The target was a CYTH domain-containing protein from Erysipelothrix: MKQHLEIEYKSMLTKADYDLLARSLPFGNAHVQLNEYYDTSDRQLFARESMCRIRTIGNRHEFTMKTPQPDGVLEHELELKAQNLNDERLVEYFDDLGINVYELERVAFSRTLRKTYDDAYGTWCLDSTSFSNHQDYEIEYELFEANEKARPHYVNTLNQLGIEFKPSAPKYIRALNSLD

The starting design was a 72-residue minibinder: MKELLSPEFQEKLREALKKELPEEFEEFKDEIEGLIAYLSKEELIEILRIYKENGSPEEFIRILRRMYKYFN

Modelled complex:
């Protein structure tokens, strides 16, 4: 398993700033990404600093497990036949981790409408995300590679539009905190 | 919704991190600020339990950075 190094900048947005970005930068059509996050009722995966999800785009369902390593993150990915964890490969996988796959339940979800466009340094991702009882808006700038010019470009782009930086957290954390 | 950290507690946590690990805090400021703003009390308690088992202030920031990067 290879460590994935990703450089990105993120900011939460008001709805007004989301709309401003949508009309000011050349974003393409939105696509829908559903994430369903799984853990045991006593949070055994969270306690191991681990994340488990099924991501659905169109008819494709991808299982992802992310587990910490001393020098990065171990990712285990499988394409599933259905939008659930009923897969013999997952029974064996979780058994090896000492986790009963049948005790995993969906603990959170997010549904993101994502618009993107690429510029010289990376991909802008403009997200409208719905959770169990609210929605929010976010801009992300994912770099193609390390580049000293990228952060000033990100900052200047938002500043020229009058958009105030607002700290962001991962969608899984926001999804967990949206539960009733 | 889960109970988020109070603004007063968020500030205390921020100041503690700046005091103990000023270079790491400044290097990863946006990520740390995002997690401080959105973590629940339950999540922070669990992170502190993990940190206590591993025993260093640097490991606390590493846990936050891993969550920020990979809990997407």
């Amino acid at each position: 398993m290879k460590q994935h190094l990703e450089i990105e900048y993120k900011s939460m947005l008001t709805k007004a700033d989301y709309d401003l970005l949508a009309r000011s930068l050349p974003f393409g059509n939105a696509h829908v990404q559903l994430n369903e996050y799984y853990d045991t009722s006593d949070r055994q995966l969270f306690a191991r600093e681990s994340m488990c999800r099924i991501r659905t785009i169109g008819n494709r369902h991808e299982f992802t497990m992310k587990t910490p390593q001393p020098d990065g993150v171990l990712e285990h990915e499988l394409e599933l036949k259905a939008q659930n964890l009923n897969d013999e490969r997952l029974v064996e996988y979780f058994d090896d981790l000492g986790i009963n796959v049948y005790e995993l339940e969906r603990v959170a979800f997010s549904r993101t409408l994502r618009k993107t466009y690429d510029d010289a340094y990376g991909t802008w991702c403009l997200d409208s995300t719905s959770f169990s009882n609210h929605q929010d808006y976010e801009i992300e700038y994912e770099l193609f590679e390390a580049n000293e010019k990228a952060r000033p470009h990100y900052v200047n782009t938002l500043n020229q539009l009058g958009i105030e930086f607002k700290p962001s957290a991962p969608k899984y954390i926001r999804a967990l905190n949206s539960l009733d | 919704m889960k109970e988020l950290l109070s603004p007063e507690f968020q500030e205390k946590l921020r100041e503690a991190l700046k005091k103990e690990l000023p270079e790491e805090f400044e290097e990863f400021k946006d990520e740390i600020e995002g997690l401080i703003a959105y973590l629940s009390k339950e999540e922070l308690i669990e992170i502190l339990r993990i940190y206590k088992e591993n025993g260093s202030p640097e490991e606390f920031i590493r846990i936050l950075r891993r969550m920020y990067k990979y809990f997407n």

The site centred on a target stretch from Pro167 to Leu179 and a helix bearing Phe46. Nearby lay the target's acidic Glu49 and its basic strand residues Arg53 and Lys66, which met the binder's C-terminus. All structures and binding outcomes described here were computed, and none was measured. Each step altered the best design so far, called the template.

The first step changed tyrosine 38 to phenylalanine, glutamate 46 to alanine and tyrosine 68 to phenylalanine, and was predicted to be highly detrimental to binding relative to the starting template. Binder Tyr38 had rested on target Ala169 and Arg174, Glu46 on target Phe46 and Ala47, and Tyr68 on target Lys10 and Pro170. The variant could not be placed reliably, so the cost of losing two hydroxyls and a carboxylate could not be apportioned.

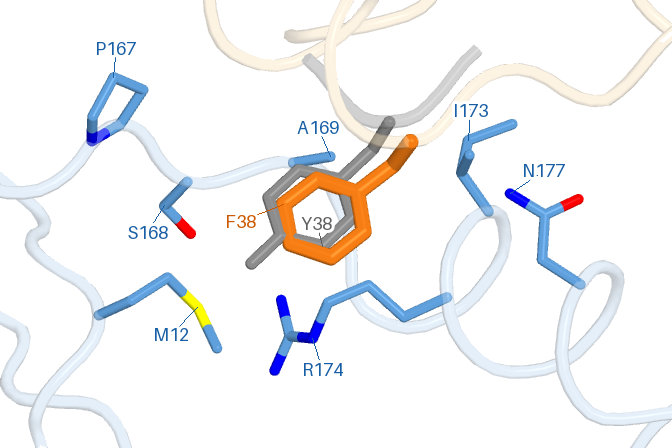
Tyrosine 38 to phenylalanine near target Ala169, Arg174 and Asn177, with the old side chain gray, the new one orange and target residues blue. Throughout, dashed lines are the polar contacts of just the one model drawn; only those that persist from model to model count as bonds in the text.

Changing lysine 2 to tyrosine and glutamate 43 to isoleucine was expected to strengthen binding. In the binder's N-terminal loop, Lys2 had sat near the like charge of target Arg43, whereas Tyr2 lay against target Leu176, Asn177 and Leu179. Binder position 43, in helix 3, moved from target Phe46 to Ile173, a plausible hydrophobic match for isoleucine. Either substitution could have supplied the gain, and both entered the template.

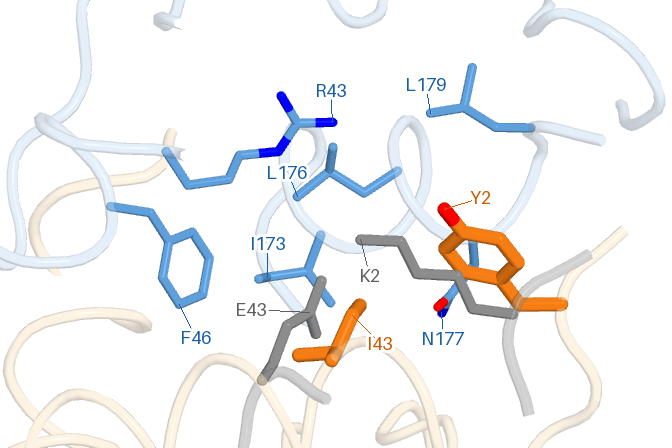
Glutamate 43 to isoleucine and lysine 2 to tyrosine, with target Arg43, Phe46, Ile173 and Asn177.

The variant with tyrosine 38 to leucine and serine 40 to aspartate was predicted to bind far less avidly than the template. Binder Tyr38 had contacted target Met12, Ala169 and Arg174, while loop residue Ser40 had hydrogen-bonded to target Asn177. No dependable complex emerged, perhaps because the ring or that bond was needed.

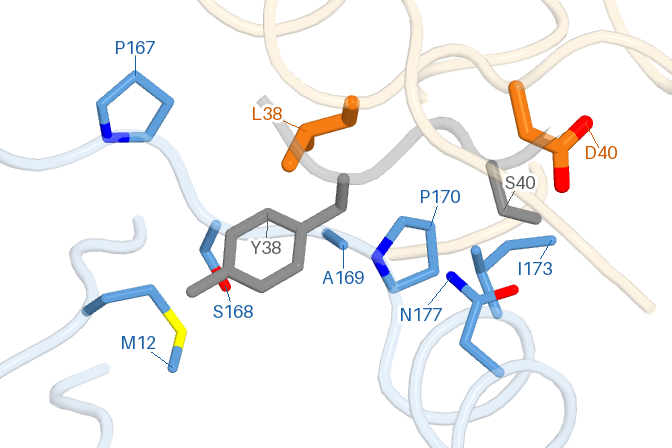
Tyrosine 38 to leucine and serine 40 to aspartate, near target Met12, Ala169 and Asn177.

Bearing glycine 34 to glutamine, isoleucine 50 to leucine and arginine 66 to methionine, the binder was modelled as binding much less strongly, with no settled position. Methionine could not keep the salt bridge from binder Arg66 to target Glu49. Glutamine may also have crowded the target's 167–169 loop, and leucine may have fitted target Phe46 and Ala47 less well.

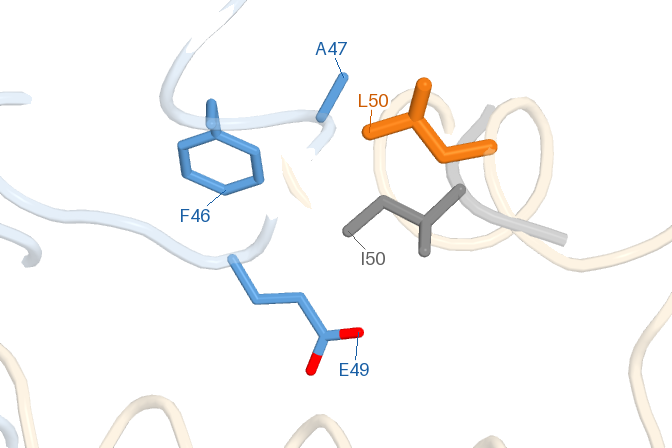
Isoleucine 50 to leucine, overlaid on the template's pose beside target Phe46, Ala47 and Glu49.

Substituting glutamate 33 to phenylalanine, glycine 34 to threonine and tyrosine 68 to tryptophan was computed to be very harmful to binding. In the template, Glu33 had touched target Pro167, Gly34 had skimmed the same loop, and Tyr68 had met target Lys10. All three replacements added bulk, so crowding was possible, but the variant's placement was too uncertain to tell.

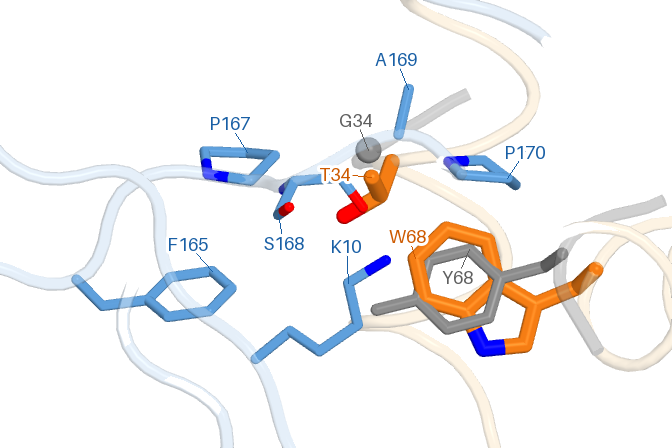
Tyrosine 68 to tryptophan and glycine 34 to threonine, with target Lys10 and Pro167 through Pro170.

Together, glutamate 46 to serine, isoleucine 50 to alanine and asparagine 72 to aspartate were predicted to weaken binding. The smaller helix 3 residues gave up packing: Ser46 lost target Arg43, and Ala50 lost target Phe46 and Ala47. Binder Asp72 formed a salt bridge with target Lys10 but lay near the target's acidic Glu8 and Glu140. Lost packing or repulsion could have been responsible, and the template stayed.

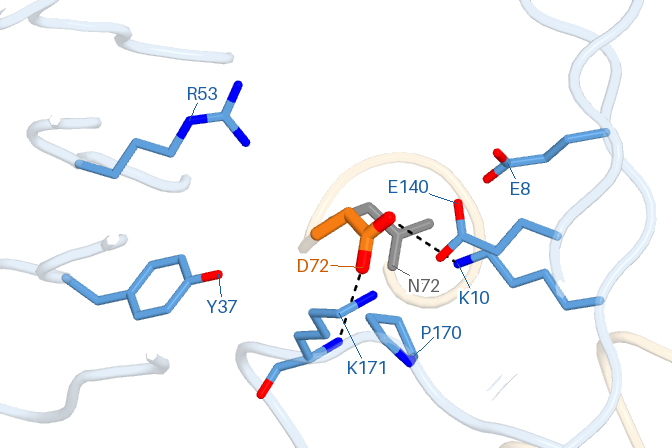
Asparagine 72 to aspartate among target Glu8, Lys10, Tyr37, Arg53 and Glu140.

The variant carrying leucine 35 to glutamate, glutamate 46 to valine and asparagine 72 to threonine was expected to bind far less avidly, and it found no convincing fit. Binder Leu35 had lightly touched target Pro170 and Ile173, probably poor company for a charge. The packing of binder Glu46 and the hydrogen bond from binder Asn72 to target Glu8 were also at risk.

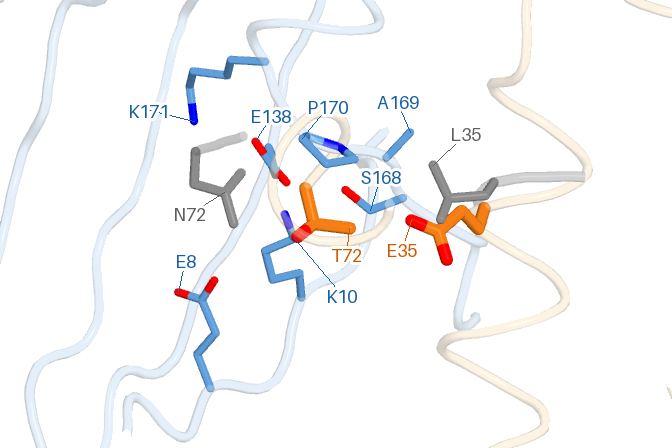
Asparagine 72 to threonine and leucine 35 to glutamate, overlaid on the template's pose near target Glu8, Lys10 and Pro170.

With glycine 34 to serine, glutamate 46 to isoleucine and isoleucine 47 to methionine, the binder bound much less strongly in the prediction. Binder Glu46 and Ile47 had both leaned on target Phe46, and Gly34 had faced the target's 167–169 loop. Without a trustworthy structure, the contacts could not explain the loss.

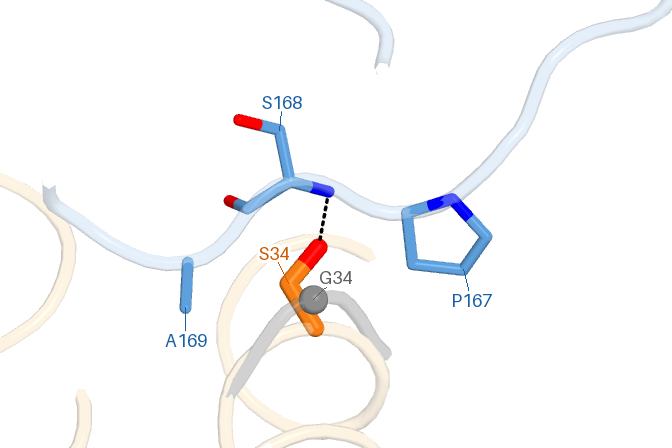
Glycine 34 to serine beside target Pro167, Ser168 and Ala169.

Asparagine 72 to aspartate, made alone, was predicted to be highly beneficial relative to the template. Binder Asn72 had hydrogen-bonded to target Glu8 and, through its backbone, to target Arg53 and Lys66. Asp72 formed salt bridges with both basic residues, which probably explained the gain, and it was carried forward. The same substitution had sat differently beside Ser46 and Ala50, showing how a combination can conceal a useful change.

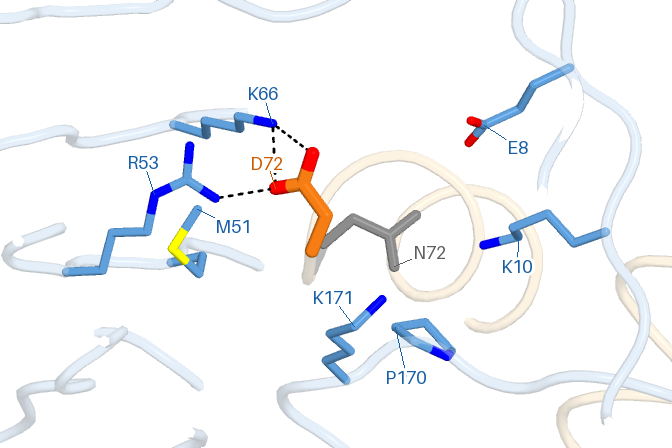
Asparagine 72 to aspartate with target Glu8, Arg53 and Lys66.

Changing tyrosine 2 to lysine and glutamate 46 to phenylalanine was expected to leave binding about unchanged. Binder Lys2 lost target Leu176 but added hydrogen bonds to the backbone of target Leu179 and Asp180. The new phenylalanine touched target Arg43 and Phe46, as glutamate had. The effects may have been small or may have cancelled, and the template was retained.

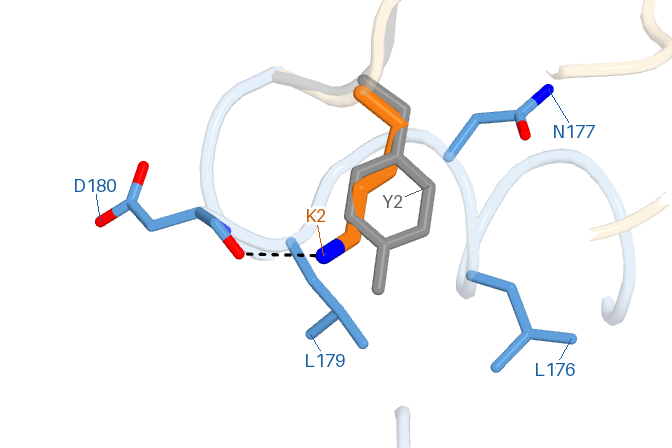
Tyrosine 2 to lysine beside target Leu176, Asn177, Leu179 and Asp180.

The variant with tyrosine 38 to serine and glutamate 59 to aspartate was computed to bind far less avidly than the template. Binder Ser38 kept the backbone hydrogen bond to target Asn177 but lost the ring's packing against target Met12, Ala169 and Arg174. Binder Asp59 no longer approached the like charge of target Glu49, which seemed harmless, so the missing ring was the likelier cause.

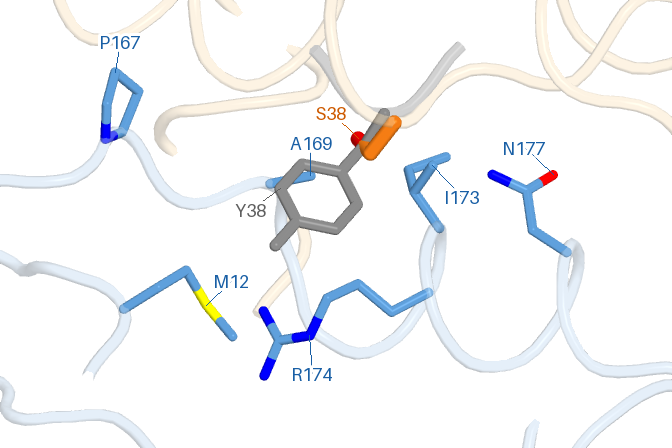
Tyrosine 38 to serine near target Met12, Ala169, Arg174 and Asn177.

Bearing tyrosine 2 to lysine, aspartate 30 to glutamate and leucine 35 to methionine, the binder was predicted to bind much more strongly. In helix 2, the longer Glu30 kept the salt bridge to target Arg151 and also reached target Phe165. Flexible Met35 spanned target Pro170 and Ile173, where leucine had packed only against the proline. Binder Lys2 again bonded to the target's C-terminal backbone. All three entered the template, their separate contributions unknown.

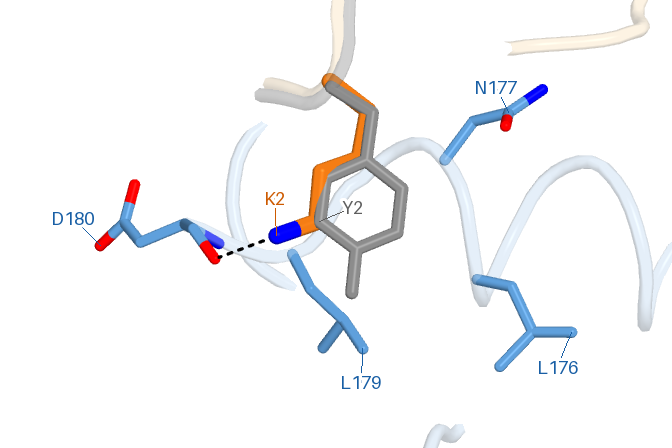
Tyrosine 2 to lysine against target Asn177, Leu179 and Asp180.

The pair isoleucine 50 to methionine and isoleucine 63 to arginine was modelled as detrimental relative to this template. Binder Met50 lost isoleucine's hold on target Phe46, Ala47 and Glu49. In helix 4, Arg63 gained a salt bridge to target Glu49 while binder Arg62 lost its own, so the added charge apparently only exchanged one bridge for another.

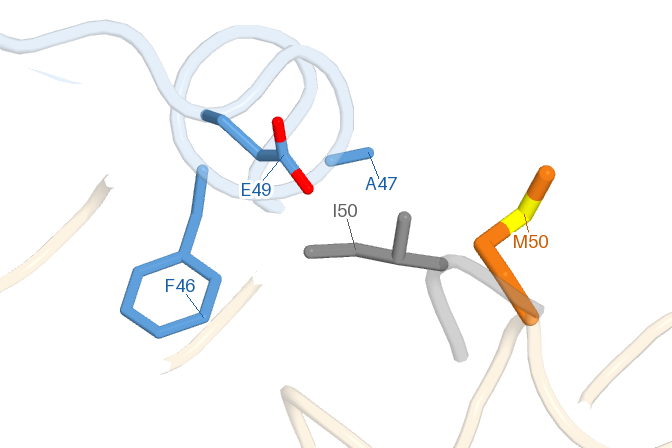
Isoleucine 50 to methionine beside target Phe46, Ala47 and Glu49.

Methionine 35 to tryptophan was expected to weaken binding. Binder Trp35 retained target Ile173 but lost target Pro170, suggesting that a large rigid ring followed this surface less well than a flexible chain. Methionine was kept.

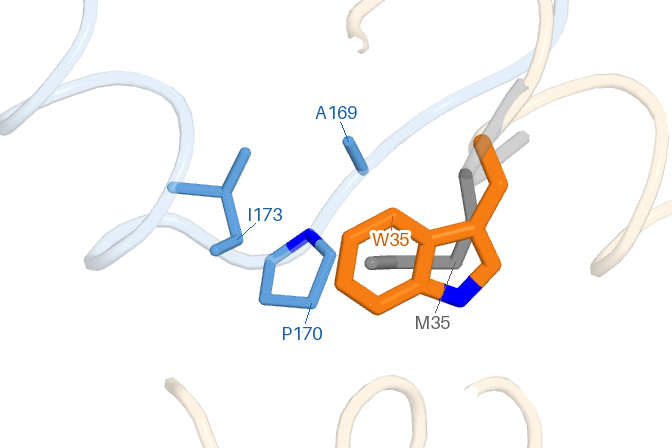
Methionine 35 to tryptophan with target Ala169, Pro170 and Ile173.

The variant combining methionine 35 to aspartate, serine 40 to tryptophan and glutamate 46 to tyrosine was predicted to bind far less avidly, and its position was unresolved. Aspartate brought charge where binder Met35 had covered nonpolar residues, and tryptophan replaced the hydroxyl bonded to target Asn177. Either could have hurt, as could tyrosine beside target Arg43 and Phe46.

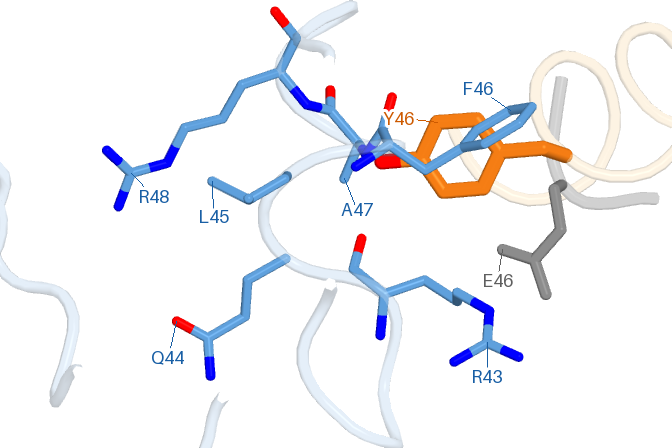
Glutamate 46 to tyrosine, overlaid on the template's pose near target Arg43, Phe46 and Ala47.

The best design overall was the template from the twelfth step: MKELLSPEFQEKLREALKKELPEEFEEFKEEIEGMIAYLSKEILIEILRIYKENGSPEEFIRILRRMYKYFD

It carried aspartate 30 to glutamate, leucine 35 to methionine, glutamate 43 to isoleucine and asparagine 72 to aspartate, with Lys2 restored. Its predicted binding was far better than that of the starting design, and its interface was modelled with confidence.

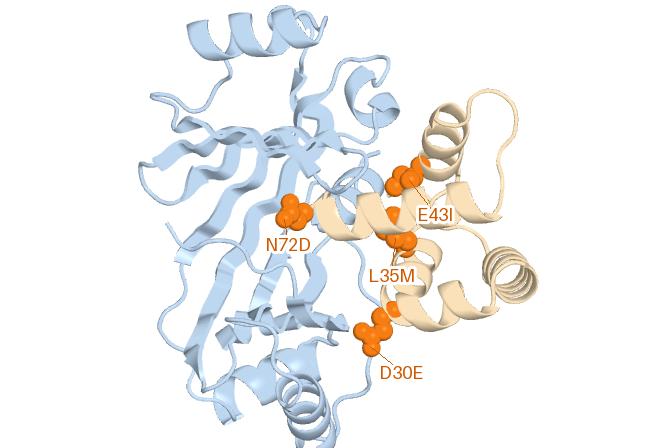
The final complex, with the target pale blue, the binder pale orange and side chains that differ from the start as orange spheres.

For this target, the predictions favored an aspartate at binder position 72, facing target Arg53 and Lys66, the only gain traced to a single substitution. In combinations, they favored hydrophobic Met35 and Ile43 against target Ile173, and Glu30 reaching target Arg151 and Phe165. Position 2 accommodated lysine or tyrosine. The best designs kept aromatic Tyr38, branched Ile50, small Gly34 and Ser40, and Arg66 opposite target Glu49, although the evidence for these came from grouped substitutions. Binder Phe71 nestled among target Phe46, Met51, Pro170 and Tyr172 but was never varied. The predictions disfavored tryptophan at position 35 and, less certainly, an acid there, any side chain at 34, or replacement of Tyr38 or Ile50.